# Fitting a nanobody around a tryptophan and its charged neighbours

An exposed tryptophan, flanked by prolines, an aspartate and a lysine, poses a mixed chemical problem: a binder must cover nonpolar rings while giving nearby charges suitable partners. This site belonged to a rhamnogalacturonan lyase domain-containing protein from Candidatus Atribacteria bacterium CG2_30_33_13.

Target sequence, possibly a single domain: MNGDKAVTATFAANTGCLLVKVYNPEGAGYGAGWVKLFNNSMTFGPYDTDANGWYTFTNIPVGTYTLTATRPGNSGWISPSVQVTITIGAVCQEVELRYTN

Starting nanobody: QVQLQESGGGLVQPGGSLRLSCIASGRTSSLFAIGWFRQVPGKERTFVSGINLETGKAYYVNSVKGRFTISRDRAKNTVYLQMNSLKPEDTAVYYCAALDRDFNYNYWGQGTQVTVSS

The predicted pose of the binder on its target:
């Protein structure tokens, strides 16, 4: 239900793609949950990851964003926020997050 | 601003079923997800199940997968937890909690007791 994607053909021309992979704390596999990518101007998400903890942000305007994640039941399992600079590219940039605790 | 009220708890024999309800009221449009937690006296509250209120995608801790089902009725601002094949270890106070879009669990219900006794 992402019917309010505001991306236009112009943004598609000056956009990039980001594959996010979220891990459980040390000793655990990937952690499904929710991801959010935002800056002062724009917010993307929160969105559900797949069962492996992966989510791909597509058609994201170039720029610098804060990326963060949380999972259901995360009274202490939230990723640290990281800065991500989105550049134009046919191949998605990849970033890894790890829930703390 | 948001109030949550649980209901549906009670006493049931092992193998039995209960359906819990979590009714949300107030400014519910800011909520992203609702989850169920449970607490045994002397222990920390632990996650049981959660649901994304926009998409309906459900999440479960492994110990309840296949036995519990979370669902929502958007018109009633209500989230349900159908609990089947109940075991004594499911005995606890069950709380619903709401997650806002800034990833904060700021709203909790008062709890409803579930007792599964042999």
């Amino acid at each position: 239900m992402n019917g309010d994607k505001a991306v236009t053909a112009t943004f598609a021309a000056n956009t990039g793609c980001l594959l996010v992979k979220v891990y459980n704390p040390e000793g655990a596999g990937y952690g499904a949950g929710w991801v959010k990518l935002f800056n002062n101007s724009m917010t993307f998400g929160p969105y559900d990851t797949d069962a492996n903890g992966w989510y791909t942000f597509t058609n994201i305007p170039v720029g610098t964003y804060t990326l963060t994640a949380t999972r259901p039941g995360n009274s202490g399992w939230i990723s640290p926020s990281v800065q991500v600079t989105i550049t134009i590219g046919a191949v998605c940039q990849e970033v890894e997050l790890r829930y703390t605790n | 601003q948001v109030q949550l009220q649980e209901s549906g708890g009670g006493l049931v024999q092992p193998g039995g079923s209960l359906r819990l309800s979590c009714i949300a009221s107030g400014r519910t449009s800011s909520l992203f997800a609702i989850g169920w937690f449970r607490q045994v006296p002397g222990k920390e509250r632990t996650f049981v199940s959660g649901i994304n209120l926009e998409t309906g995608k459900a999440y479960y801790v492994n110990s309840v997968k296949g036995r519990f089902t979370i669902s929502r009725d958007r018109a009633k601002n209500t989230v349900y937890l159908q609990m089947n094949s109940l075991k004594p270890e499911d005995t606890a106070v069950y709380y619903c909690a709401a997650l806002d879009r800034d990833f904060n669990y700021n709203y909790w219900g008062q709890g409803t007791q579930v007792t599964v006794s042999s």

All structures and binding outcomes were computed, not measured. Numbering runs sequentially along each chain, without an antibody scheme, and residues are the binder's unless marked as the target's.

The starting nanobody used all three binding loops, CDR1, CDR2 and CDR3. Each variant was made from, and compared with, the best design so far, called the working design.

## The aromatic contacts and CDR3

The first variant was Tyr59→Phe/Phe103→Val. Tyr59 had hydrogen-bonded to target Trp34 and Asp48, while Phe103 lay against target Trp34, Lys36, Pro46, Thr68 and Thr70. Predicted binding was about unchanged, and the starting design was retained.

Phe59 touched target Ala32 and Trp34, Val103 made no steady contact, and Arg101 and Asp102 lost their bonds to target Lys36. New packing by Phe32, Phe47 and Asn52, on target Thr70, Trp77 and Trp34 respectively, may have compensated.

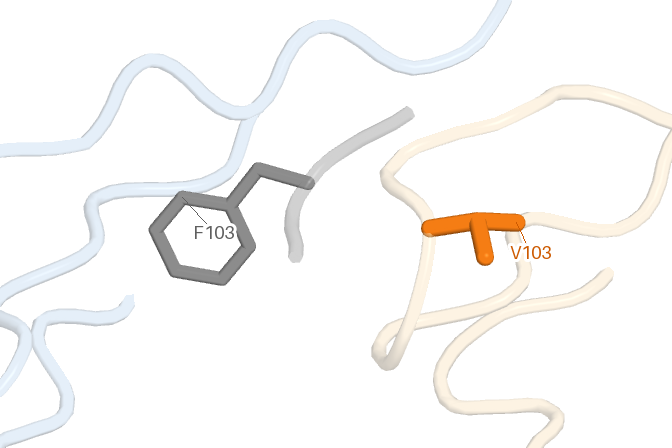
Phe103→Val, with the old side chain gray and the new orange; target residues, blue in other close-ups, are too distant to appear. Throughout, dashed lines are the polar contacts of just the one model drawn; the text counts only contacts that most of the models share.

Tyr59→Ile/Leu99→Asp replaced the same tyrosine and a leucine that grazed target Thr70. The predicted outcome was a steep decline. No reliable pose emerged, so lost hydrogen bonds and a charge beside nonpolar surface were only possible causes.

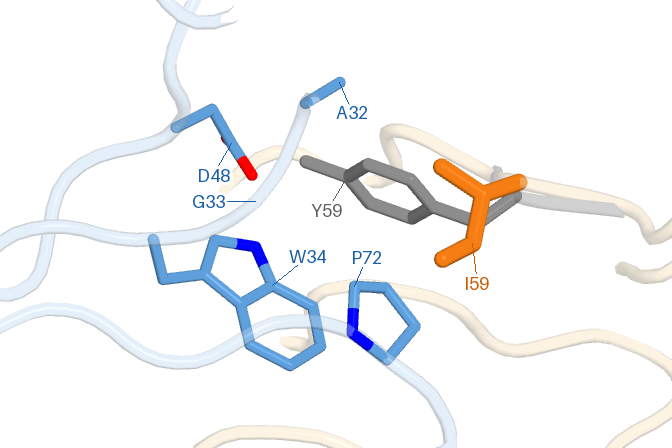
Tyr59→Ile, overlaid on the earlier pose near target Trp34 and Asp48.

In Arg101→Glu/Tyr105→Phe, the arginine had made a backbone hydrogen bond to target Lys36, and the tyrosine had no steady partner. This variant was expected to bind far less avidly. It could not be placed confidently, and the earlier contacts did not explain the loss.

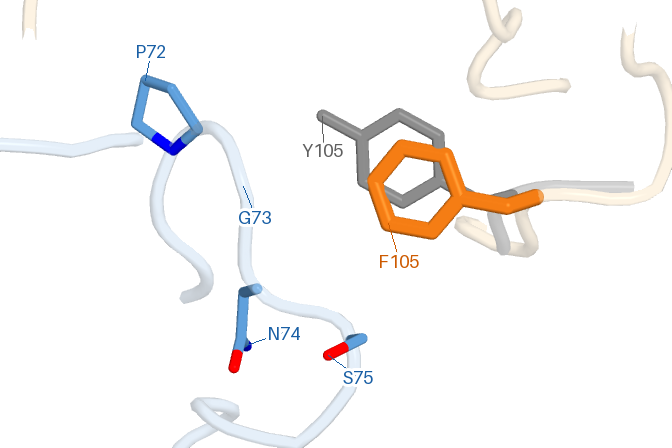
Tyr105→Phe, overlaid on the earlier pose near target Pro72 and Asn74.

## Around the target's Trp34 and Asp48

Phe32→Pro altered a CDR1 ring that rested on target Trp34 and Pro46. Modelling placed it far below the working design, with no dependable pose. Proline offers less surface and constrains the backbone, and either could have mattered.

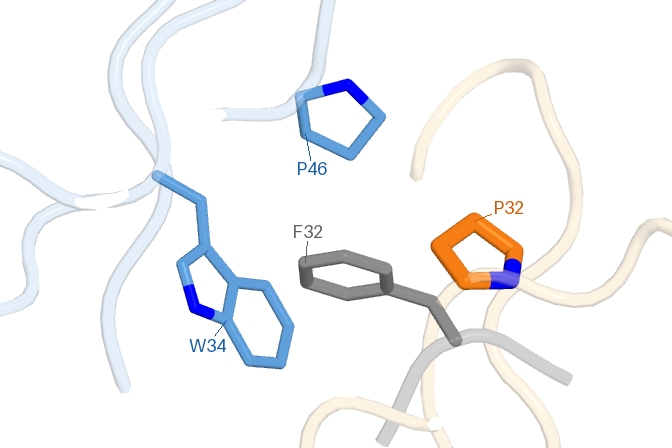
Phe32→Pro beside target Trp34 and Pro46.

Lys57→His changed a CDR2 residue lying against target Asp48. The complex showed impaired predicted binding. His57 hydrogen-bonded to that aspartate and Phe103 gained contact with target Ser79, but a mostly neutral histidine probably complemented the acid less well than a positive lysine.

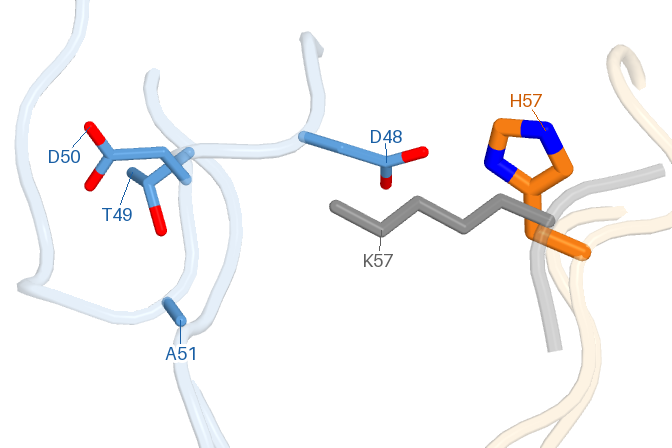
Lys57→His beside target Asp48, Thr49 and Asp50.

Ala33→Ser/Phe103→Tyr added hydroxyls to an alanine that brushed target Trp34 and to the ring spanning target Lys36 and Thr70. Computed binding fell sharply, leaving the pose uncertain. Burying an unpaired hydroxyl is costly, which might have applied at either position.

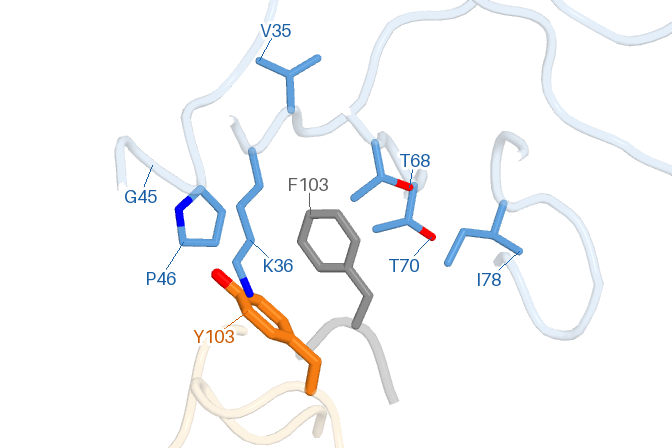
Phe103→Tyr, overlaid on the earlier pose near target Lys36, Pro46 and Thr68.

Ala33→Leu/Leu99→Phe enlarged two residues that just reached target Trp34 and Thr70, respectively. Much weaker binding was predicted. No convincing pose formed; crowding was plausible, though neither change was tested alone.

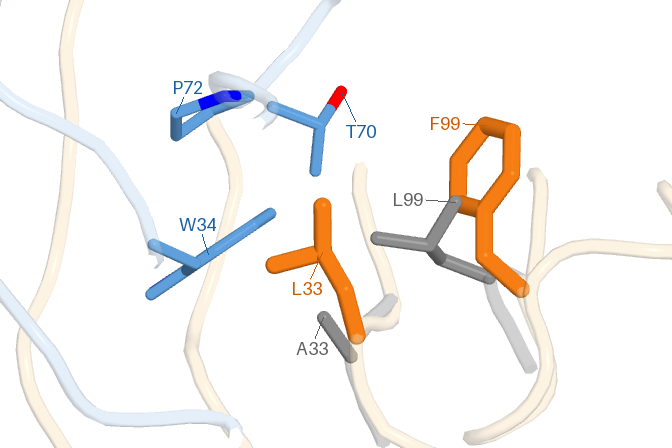
Ala33→Leu/Leu99→Phe, overlaid on the earlier pose near target Trp34, Thr70 and Pro72.

Leu99→Val shortened the CDR3 residue that skimmed target Thr70. The prediction ranked it below the working design and gave no firm pose. Valine, which branches close to the backbone, may have lacked the necessary reach.

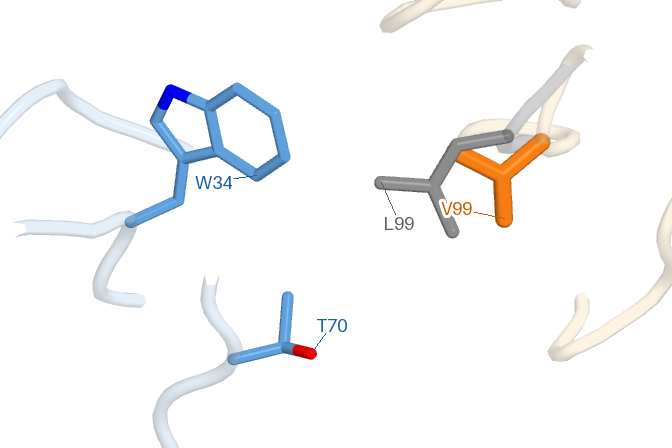
Leu99→Val, overlaid on the earlier pose near target Trp34 and Thr70.

Ala33→Ser/Tyr59→Leu changed the alanine beside target Trp34 and the tyrosine bonded to target Trp34 and Asp48. Modelled binding was severely impaired, and the pose was unresolved. Both branched replacements for Tyr59 had now fared badly, suggesting that its ring mattered, although each came with a second change.

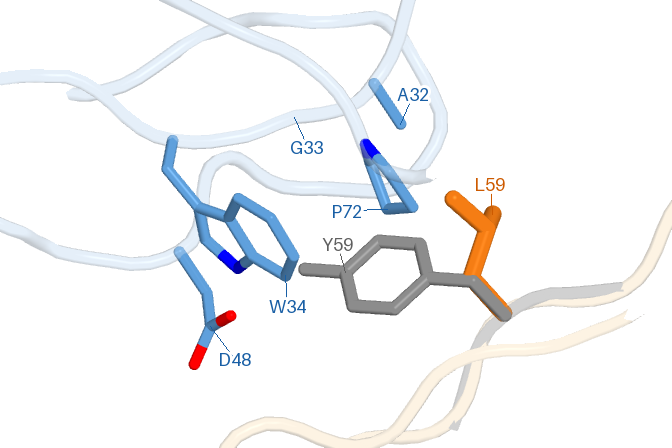
Tyr59→Leu, overlaid on the earlier pose near target Trp34 and Asp48.

Asn52→Ser replaced a CDR2 amide that hydrogen-bonded to target Asp48. The computed result was a decline, with no trustworthy pose. Serine can donate a hydrogen bond too, but was perhaps too short to make this one.

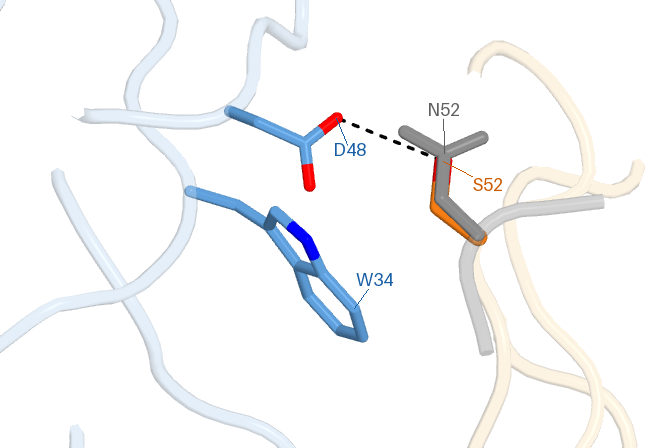
Asn52→Ser beside target Trp34 and Asp48.

Phe32→Ile exchanged the ring on target Trp34 and Pro46 for a branched hydrocarbon. The variant was expected to bind far more weakly, and its placement was uncertain. Together with the proline result, this suggested that the position needed a broad, flat face as well as nonpolar character.

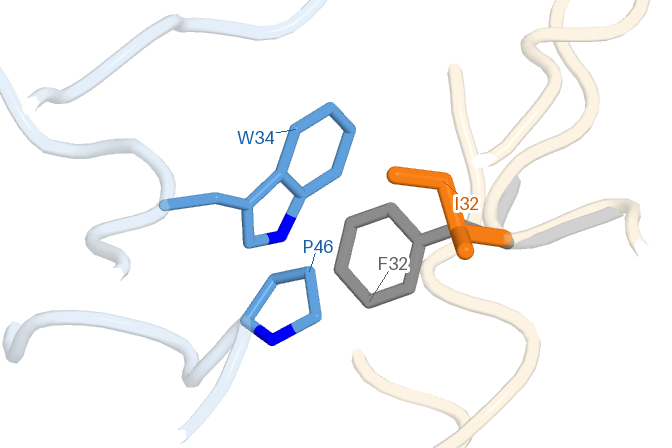
Phe32→Ile, overlaid on the earlier pose near target Trp34 and Pro46.

## Along the target's Lys36, Pro46 and Asp48

Ile34→Met/Arg101→Tyr changed a CDR1 residue with no steady target contact and the arginine with a backbone hydrogen bond to target Lys36. Modelling placed the pair above the working design, and both changes were carried forward.

Tyr101 kept the backbone bond and added packing against target Pro46, although Tyr59 lost its hydrogen bond to target Trp34. Met34 still had no steady partner on the target. Aromatic rings sit well against proline, and removing a positive charge near a lysine may also have helped, but a contribution from Met34 could not be excluded.

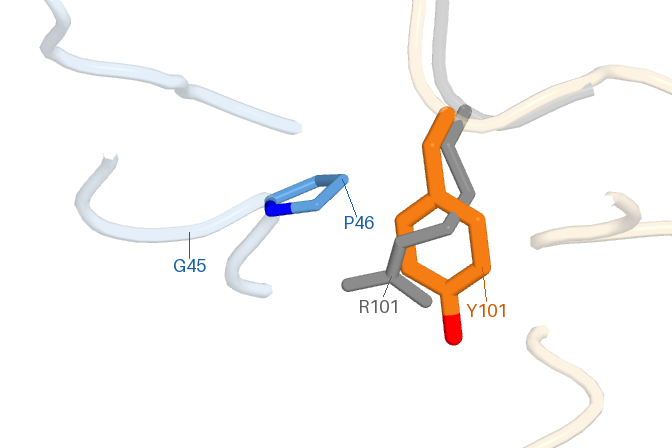
Arg101→Tyr beside target Gly45 and Pro46.

Asn52→Gly removed a side chain that now both touched and hydrogen-bonded to target Asp48. Predicted binding weakened. Gly52 made no lasting contact, and Lys57 lost its hold on target Asp48 and the backbone of target Thr49. As with serine, the likely fault was losing the amide that anchored CDR2.

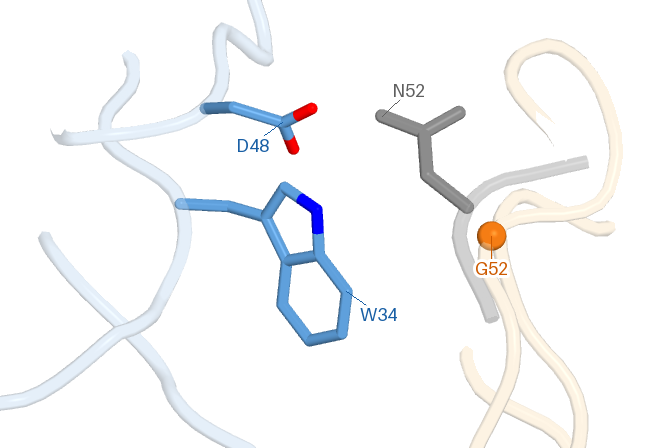
Asn52→Gly beside target Trp34 and Asp48.

Phe103→Ile replaced a ring that by now covered target Trp34 to Lys36, Pro46, and Thr68 to Ala69 and Thr70. The predicted outcome was a decline. Ile103 found no steady partner and the binder shifted, gaining contacts with target Thr70, Gly76 and Trp77 while Asn52 left target Asp48 and Phe47 left target Gly73. The ring probably stabilised this particular pose, though the earlier variant containing Val103 had lost it without a net penalty.

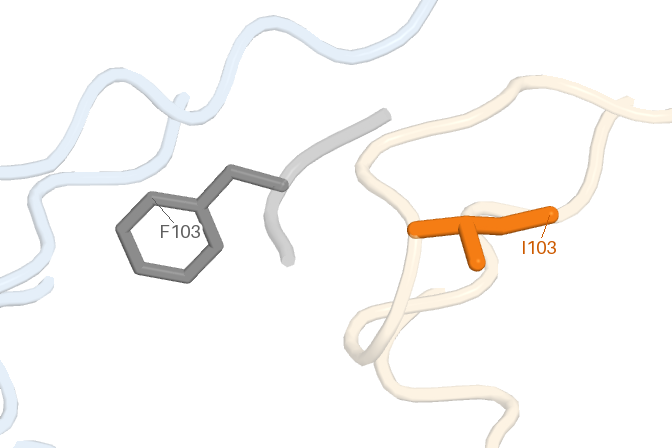
Phe103→Ile, with the old binder overlaid on the new pose and no target residue near enough to draw.

## The target's Thr70, its adjoining loop and the Trp34 face

Leu99→Met changed a residue that, in the working design, lay against target Trp34. The variant was expected to bind more avidly and became the working design. Met99 touched both target Trp34 and Thr70, and Tyr59 regained its hydrogen bond to the tryptophan. A long, flexible, unbranched chain plausibly spanned a space that leucine and valine fitted less well.

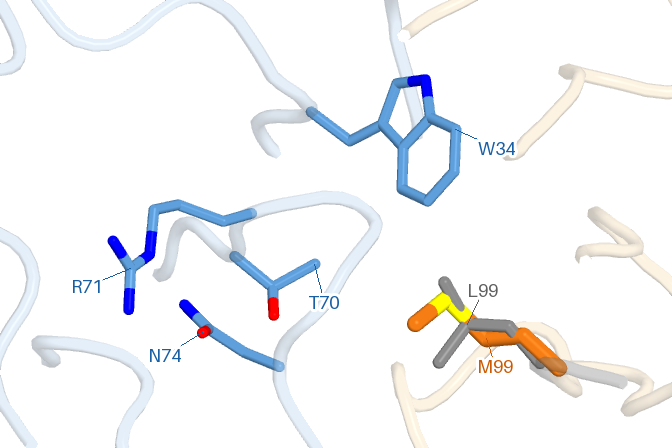
Leu99→Met beside target Trp34, Thr70, Arg71 and Asn74.

Tyr105→Leu replaced a CDR3 ring that had come to rest on target Pro72 and Asn74, with a hydrogen bond to the proline's backbone. The prediction put it below the working design. Leu105 touched target Trp77 instead, apparently a poor trade for the ring and its bond.

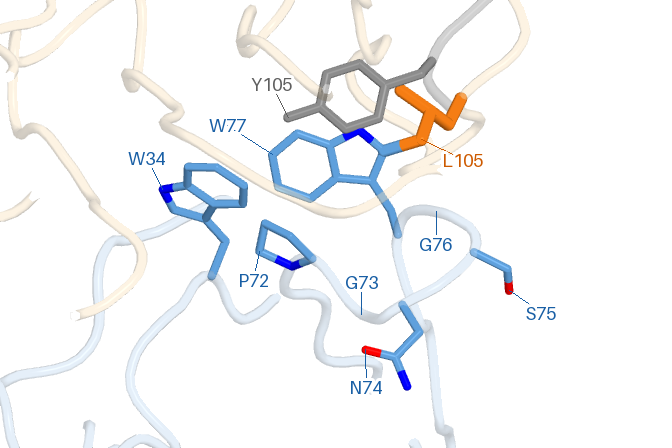
Tyr105→Leu beside target Pro72, Asn74 and Trp77.

Ala33→Gly/Thr55→Ser took one methyl group from the alanine now packed against target Trp34 and another from a threonine hydrogen-bonded to target Asp48. Modelled binding was impaired. Ser55 kept the bond, while Gly33 scarcely reached the tryptophan. Lost packing or looser loops could have been responsible, but the two effects were not separated.

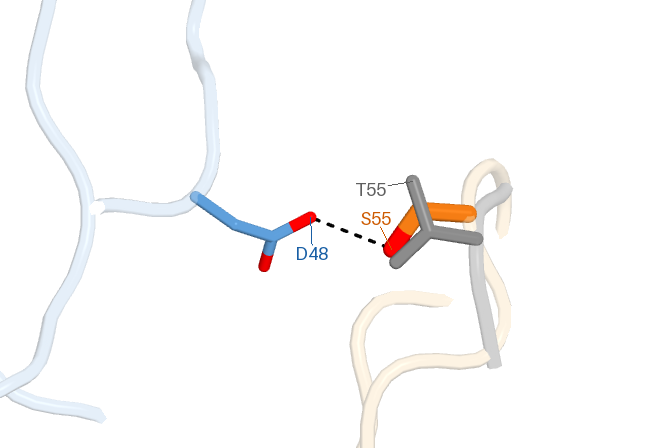
Thr55→Ser beside target Asp48.

## The whole interface

The best design carried Ile34→Met/Leu99→Met/Arg101→Tyr. It ranked far above the start in predicted binding, with a confidently modelled interface.

Final sequence: QVQLQESGGGLVQPGGSLRLSCIASGRTSSLFAMGWFRQVPGKERTFVSGINLETGKAYYVNSVKGRFTISRDRAKNTVYLQMNSLKPEDTAVYYCAAMDYDFNYNYWGQGTQVTVSS

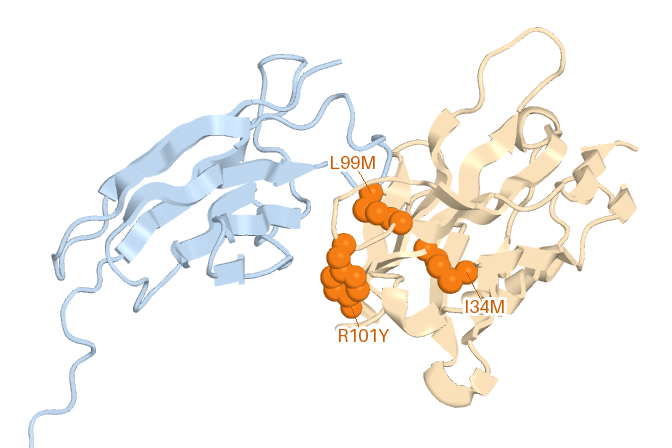
The final complex, with the target pale blue, the binder pale orange and changed side chains as orange spheres.

The predictions favored enclosing target Trp34 with aromatic rings at binder positions 32, 59 and 103, a small alanine at 33 and a flexible methionine at 99. They also favored Tyr105 against target Pro72, beside the framework contacts of Phe37 and Phe47, and Tyr101 against target Pro46, though Tyr101 was only tested with Met34.

For the charged groups, the preferred model gathered Asn52, Thr55, Tyr59 and a positive Lys57 around target Asp48. It met target Lys36 with a salt bridge from Asp102 and a backbone hydrogen bond from residue 101.

The predictions argued against shortening Asn52, exchanging Lys57 for histidine, putting valine at 99, or trading the interface rings for aliphatic side chains. Less certainly, because the evidence came from paired changes, they disfavored altering Ala33, adding a hydroxyl at 103, a ring at 99, or an acid at 99 or 101.